The target is a pentapeptide repeat-containing protein from an unclassified Aquabacterium.

Target sequence: MAAGSSRMRKLNKPEFEALVAGQKTGPQDSPENDLRDIEISDTPVQNLDGVTIAMSRLSRLSFGLGSSLQGSTWIGNEILDCTFSDTAMNKSEMLDCVIEACRLNRTSLFRADWSGSVFKRCTLEGLDLSTTCLINTLFEDCTFTQVQLMPGEILNGRQTVSFDPIGKRQNTAA

Starting binder: SEAEKESWELVKAYTNFAKAGKKIVDEMYDDPDVSEEEVLEFRKEVHDILDKIIKKIKELKKQ

Every structure and binding outcome described here is predicted by computation, and none has been measured.

## Variant 1: Y29

With an edit of Y to F at position 29, the binder is predicted to bind far worse. In the starting design this first-helix tyrosine rests against target R111. Phenylalanine lacks only the hydroxyl, which suggests that the polar tip matters, but the variant cannot be placed reliably on the target, so the cause is uncertain.

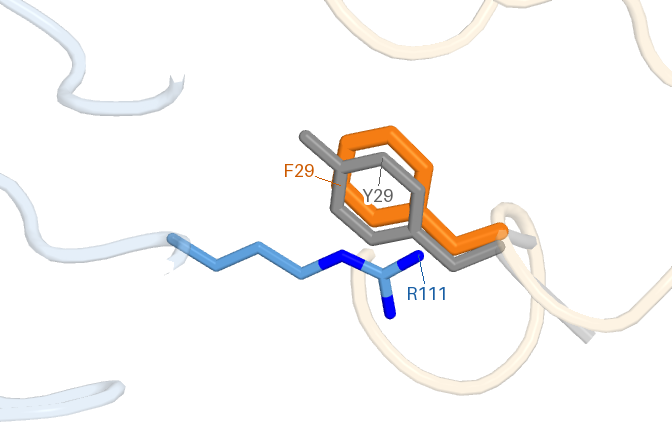
Y to F at position 29 beside target R111, with the variant overlaid on the earlier pose (old side chain gray, new one orange, target residues blue). These views use one predicted model apiece and draw its polar contacts as dashes; the text goes by what most predictions agree on, which may be fewer bonds.

## Variant 2: D26

Changing D to E at position 26 makes predicted binding much weaker. Both acids only graze target K91 from the first helix. Farther away, binder V11 loses its contact with target M55, while binder K12 meets target D29. The helix may have shifted, but the contacts at the edited site do not explain the drop.

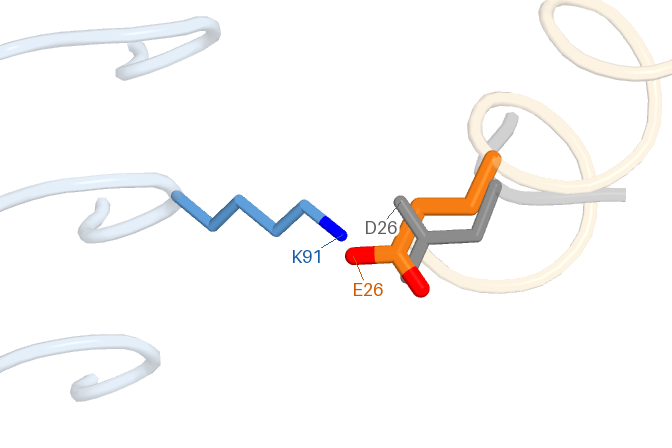
D to E at position 26, with target K91.

## Variant 3: T15

The edit of T to H at position 15 gives far weaker predicted binding. The threonine, in the first helix, sits against I75 on a target strand. With histidine, no dependable arrangement of the complex emerges. A broad, polar ring plausibly fits badly where a compact, branched side chain meets a nonpolar surface.

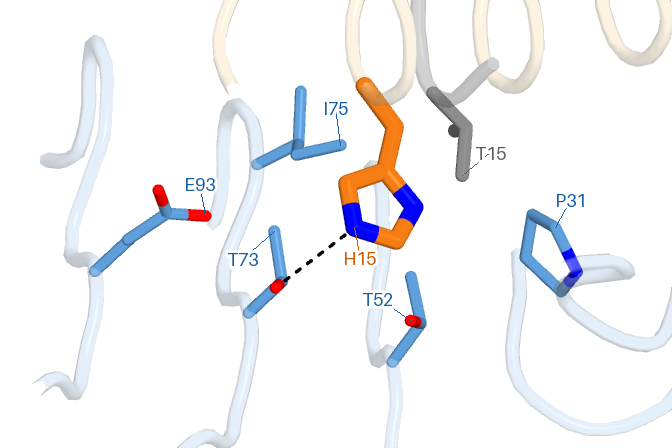
T to H at position 15, among target P31, T52, T73, I75 and E93.

## Variant 4: Y14

A variant carrying Y to H at position 14 is predicted to bind much worse. From the first helix, tyrosine covers target I75 and L95 and hydrogen bonds to target D96; histidine retains only I75. Binder K19 also loses its hydrogen bond to target T52, and target M55 exchanges binder K61 for I54. The smaller, more polar ring is probably a poor cover for this hydrophobic patch.

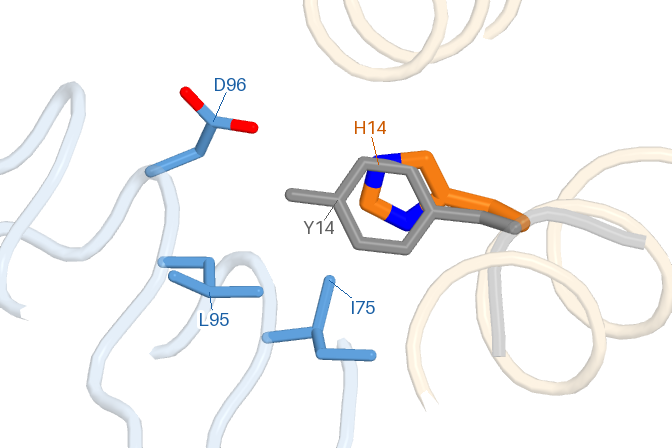
Y to H at position 14, with target I75, L95 and D96.

## Variant 5: W8

Predicted binding is stronger after W to D at position 8, and this variant replaces the starting design as the current lead. The tryptophan, early in the first helix, leans on target loop residue R36. Aspartate gives up that contact and lies near target D37, a pairing of like charges that would normally be unfavorable. The contacts do not explain the gain, though shedding a bulky ring may let the helix settle more easily.

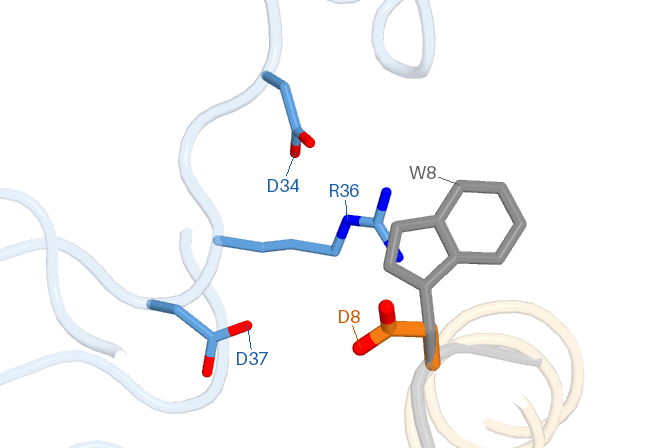
W to D at position 8, near target D34, R36 and D37.

## Variant 6: Q63

Adding Q to K at position 63 to the current lead leaves predicted binding about the same. Neither residue holds a contact with the target from the binder's tail. Binder D51 is no longer close to the like charge of target D96, but no benefit follows and the edit is not kept.

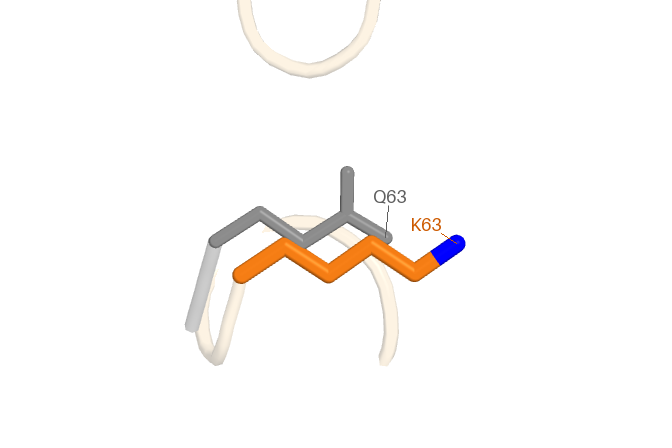
Q to K at position 63, with no target residue close enough to draw.

## Variant 7: Y14

With Y to R at position 14, predicted binding is far weaker than for the current lead. Arginine still touches target I75 and turns the hydrogen bond with target D96 into a salt bridge, but it leaves target L95. A charge pair at the edge of the patch apparently cannot make up for placing a charged group over its nonpolar side chains.

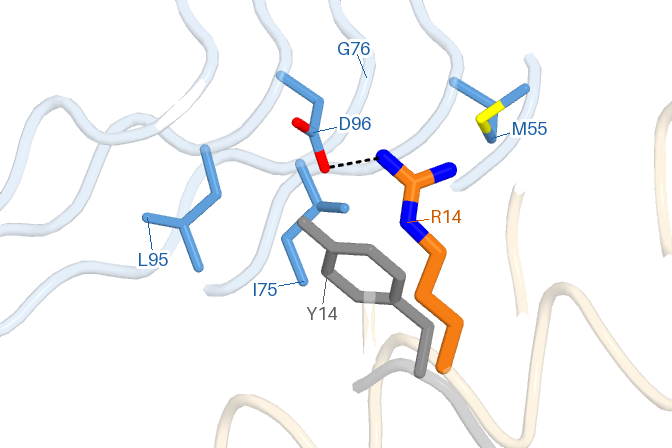
Y to R at position 14, with target M55, I75, G76, L95 and D96.

## Variant 8: A18

The binder is predicted to bind far worse with A to R at position 18. This first-helix alanine only brushes target E93 and L95, whereas arginine forms salt bridges with target E93 and D113 and lies against L95. Meanwhile, binder Y14 loses its own contact with L95, and binder K19 loses its hydrogen bond to target T52. The long side chain seems to win its contacts by crowding its neighbors.

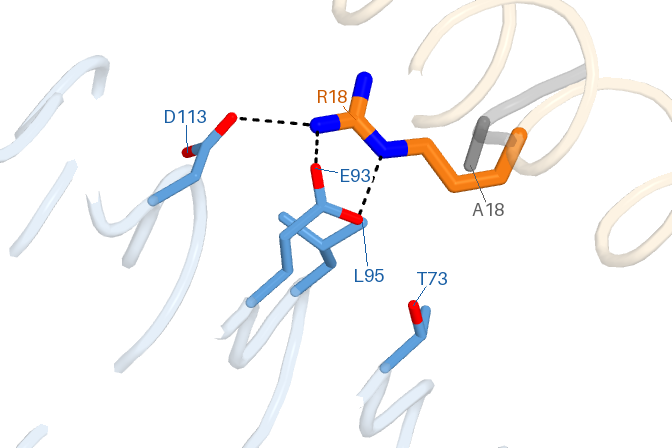
A to R at position 18, among target T73, E93, L95 and D113.

## Variant 9: E4

Changing E to W at position 4 has little effect on predicted binding. Near the start of the first helix, glutamate forms a salt bridge with target R7. Tryptophan instead rests against target G4 and R7. Trading a charge pair for broader surface contact appears to be an even exchange, and the current lead stands.

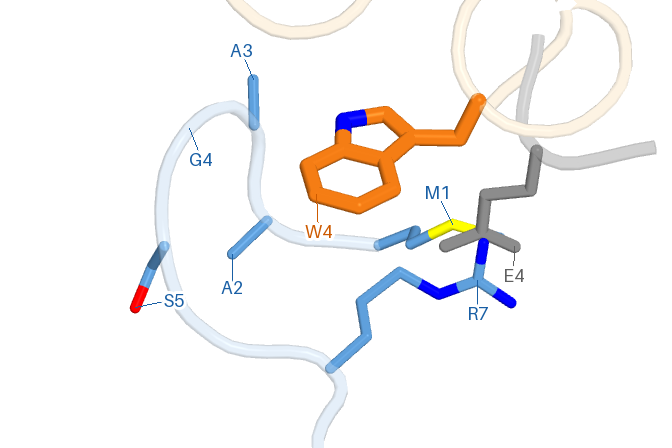
E to W at position 4, beside the target's N-terminal residues, including G4 and R7.

## Variant 10: Q63

The variant with Q to H at position 63 is predicted to bind about as well as the current lead. Like glutamine, histidine finds no lasting partner on the target. A backbone hydrogen bond appears between binder D8 and target R36 without evident advantage, and the edit is dropped.

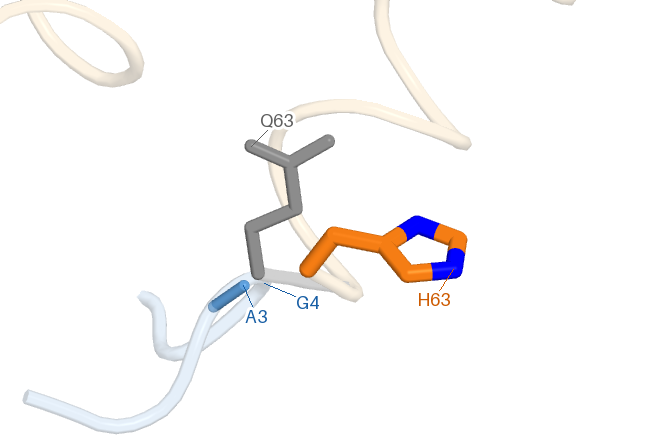
Q to H at position 63, with target A3 and G4.

## Variant 11: K61

After K to R at position 61, the binder is predicted to bind better, and the current lead now carries both D8 and R61. Late in the second helix, either side chain forms a salt bridge with target D37 and lies against target M55; only lysine has a backbone hydrogen bond to target R7. No new partner accounts for the gain. Arginine's flat guanidinium group may simply suit the neighboring carboxylate and methionine better.

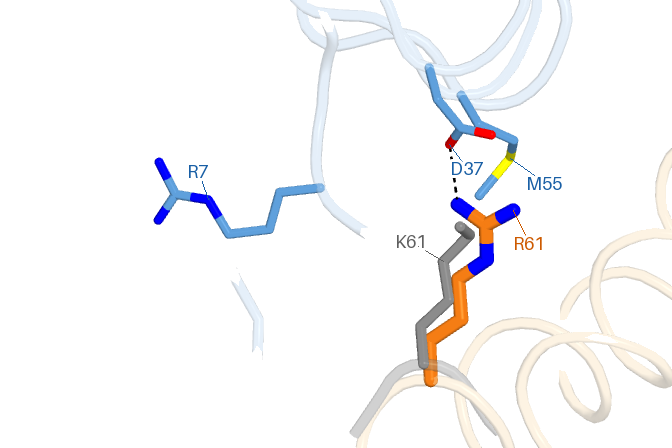
K to R at position 61, with target R7, D37 and M55.

## Variant 12: K12

Reversing a charge with K to D at position 12 leaves predicted binding essentially unchanged. The first-helix lysine touches target R36 despite their shared positive charge. Aspartate forms a salt bridge there, and binder D8 and V11 also gain contact with R36, but the new acid lies near target D34. One repulsion probably replaces another, and the current lead keeps K12.

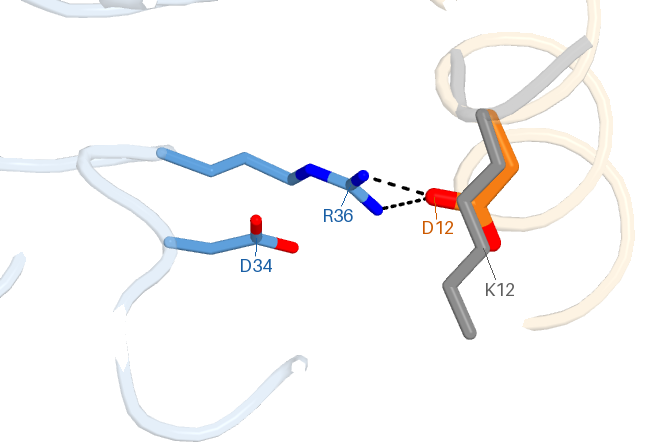
K to D at position 12, with target D34 and R36.

## Variant 13: R43

Predicted binding holds steady with R to V at position 43. From the second helix, arginine makes a salt bridge with target D113 and contacts target C133, while valine scarcely reaches target C133 and I135. The bridge therefore seems dispensable, perhaps because its attraction is offset by the cost of removing water from the charges. The edit is not carried forward.

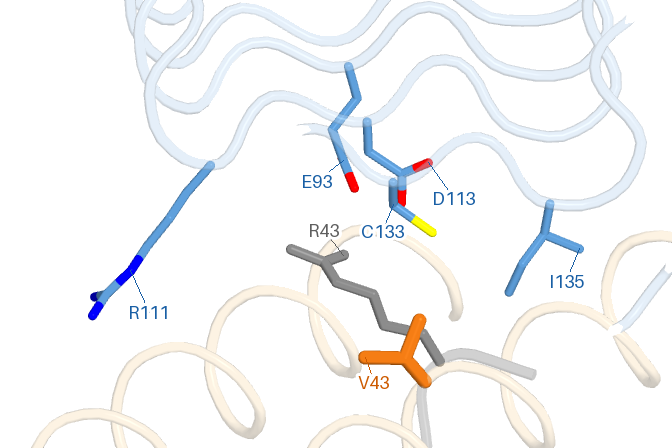
R to V at position 43, with target E93, R111, D113, C133 and I135.

## Variant 14: T15

An edit of T to I at position 15 makes no clear difference to predicted binding. Isoleucine preserves the contact with target I75 and extends to target R36, T52 and A54, yet does not displace the current lead. It shares threonine's branching next to the backbone, which may be why it is tolerated where histidine, in the starting design, is not.

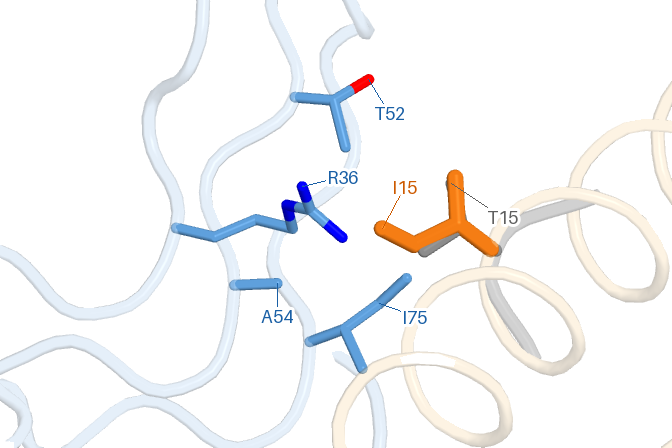
T to I at position 15, among target R36, T52, A54 and I75.

## Variant 15: K44

With K to H at position 44, the variant is predicted to bind much like the current lead. Both side chains reach from the second helix to target loop residue I166. Histidine also meets target P165 and hydrogen bonds to its backbone. These additions seem to be worth little, and lysine stays.

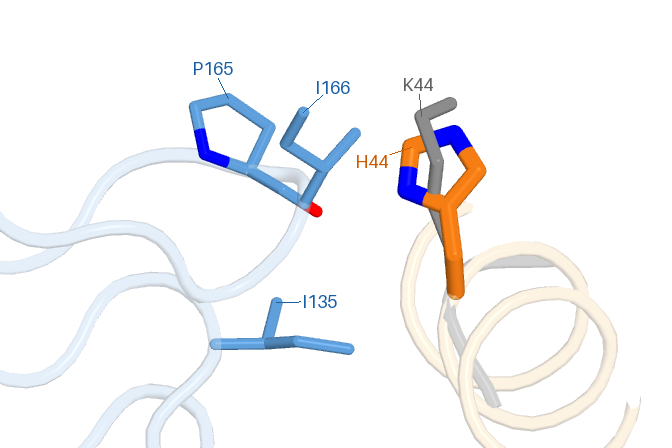
K to H at position 44, with target I135, P165 and I166.

## Variant 16: V25

Trimming V to A at position 25 leaves predicted binding about level. Neither side chain consistently engages the target from this first-helix site. A salt bridge appears between binder D30 and target R111, but brings no apparent gain, and the edit is set aside.

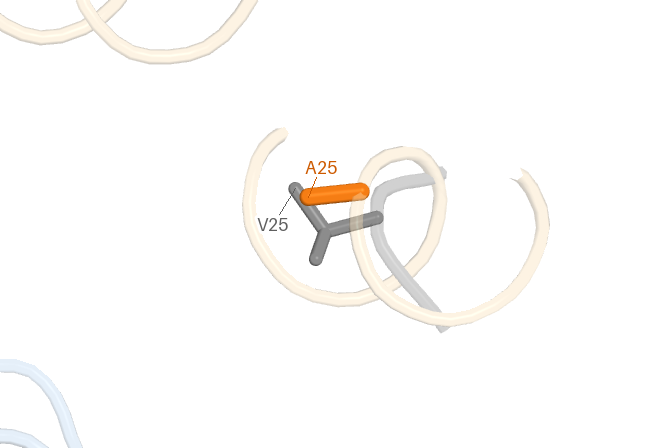
V to A at position 25, with no target residue near enough to show.

## Variant 17: D26

Made on the current lead, D to E at position 26 hardly alters predicted binding and is not kept. Either acid again skims target K91, and binder K22 gains a hydrogen bond to the backbone of target G71. Unlike in variant 2, binder V11 does not lose target M55. The cost of an edit evidently depends on its setting, and D8 and R61 may make this interface more forgiving.

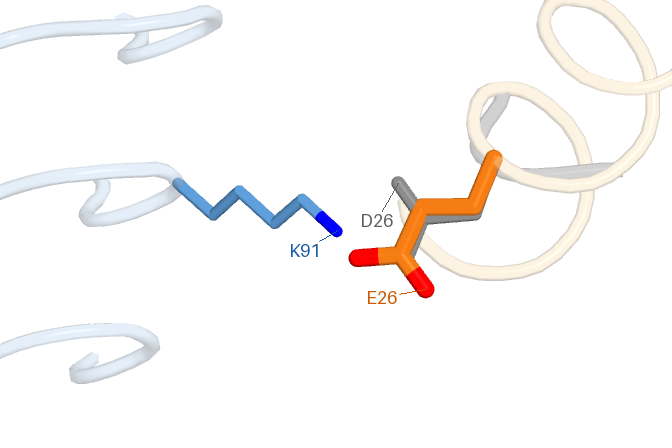
D to E at position 26, next to target K91.

## Variant 18: I49

Predicted binding is much the same after I to V at position 49. This second-helix residue has no persistent target contact in either form, so the small loss of hydrophobic bulk probably goes unfelt at the interface. The current lead retains isoleucine.

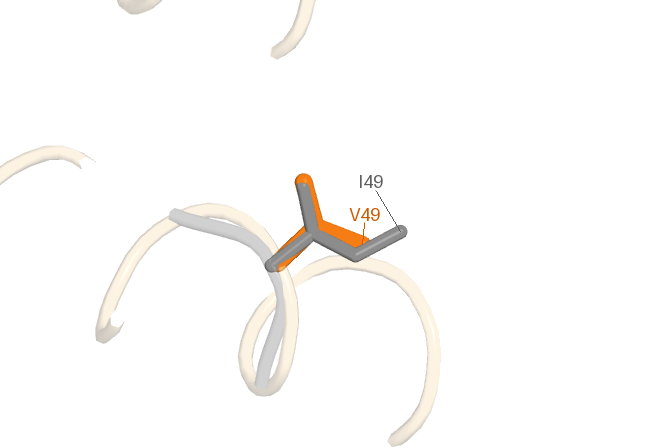
I to V at position 49, with no target residue within drawing range.

## Variant 19: Y14

The variant with Y to L at position 14 is predicted to bind about as well as the current lead, and is not adopted. Leucine keeps target I75 and adds M55, giving up L95 and the hydrogen bond to D96. Nearby contacts rearrange: binder A18 replaces T15 against target I75, T15 moves to target T52, and binder V11 reaches target R36. Binder K19 loses its hydrogen bond to T52, and binder K44 leaves target I166.

Histidine and arginine also lose target L95, so that loss alone cannot explain their outcomes. Hydrophobic character is the likelier requirement, although each replacement is made on a different lead.

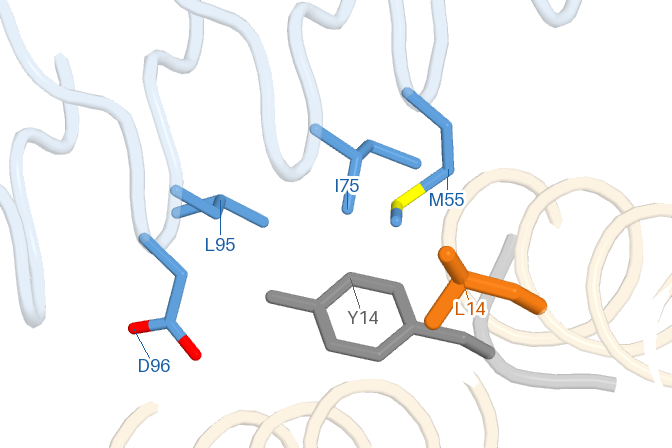
Y to L at position 14, with target M55, I75, L95 and D96.

## The resulting design

The best design is variant 11, combining W to D at position 8 with K to R at position 61. It is predicted to bind far better than the starting design, and its interface is modelled with confidence.

Final binder: SEAEKESDELVKAYTNFAKAGKKIVDEMYDDPDVSEEEVLEFRKEVHDILDKIIKKIKELRKQ

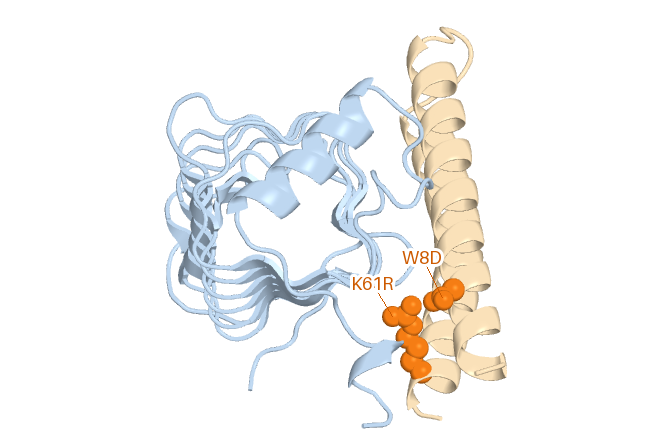
The whole final complex, with the target pale blue, the binder pale orange and the changed side chains D8 and R61 as orange spheres.

## What the predictions favor

The predictions favor uncharged side chains over the target's strand residues I75 and L95: tyrosine or leucine at binder position 14, branched threonine or isoleucine at 15, and a small alanine at 18. Near target R36 and D37, they prefer aspartate to tryptophan at binder position 8 and arginine to lysine at 61. Against target R111, tyrosine is preferred to phenylalanine at 29. Binder V11, K19, K22, L40, H47 and I54 also line the interface, but their requirements are untested.

The edits to avoid are histidine at 14 or 15 and arginine at 14 or 18, even where a salt bridge results, while glutamate at 26 is at best neutral. Positions 4, 12, 25, 43, 44, 49 and 63 accept the edits tried without clear gain. In these models, a good fit over the nonpolar patch appears to matter more than extra contacts around it.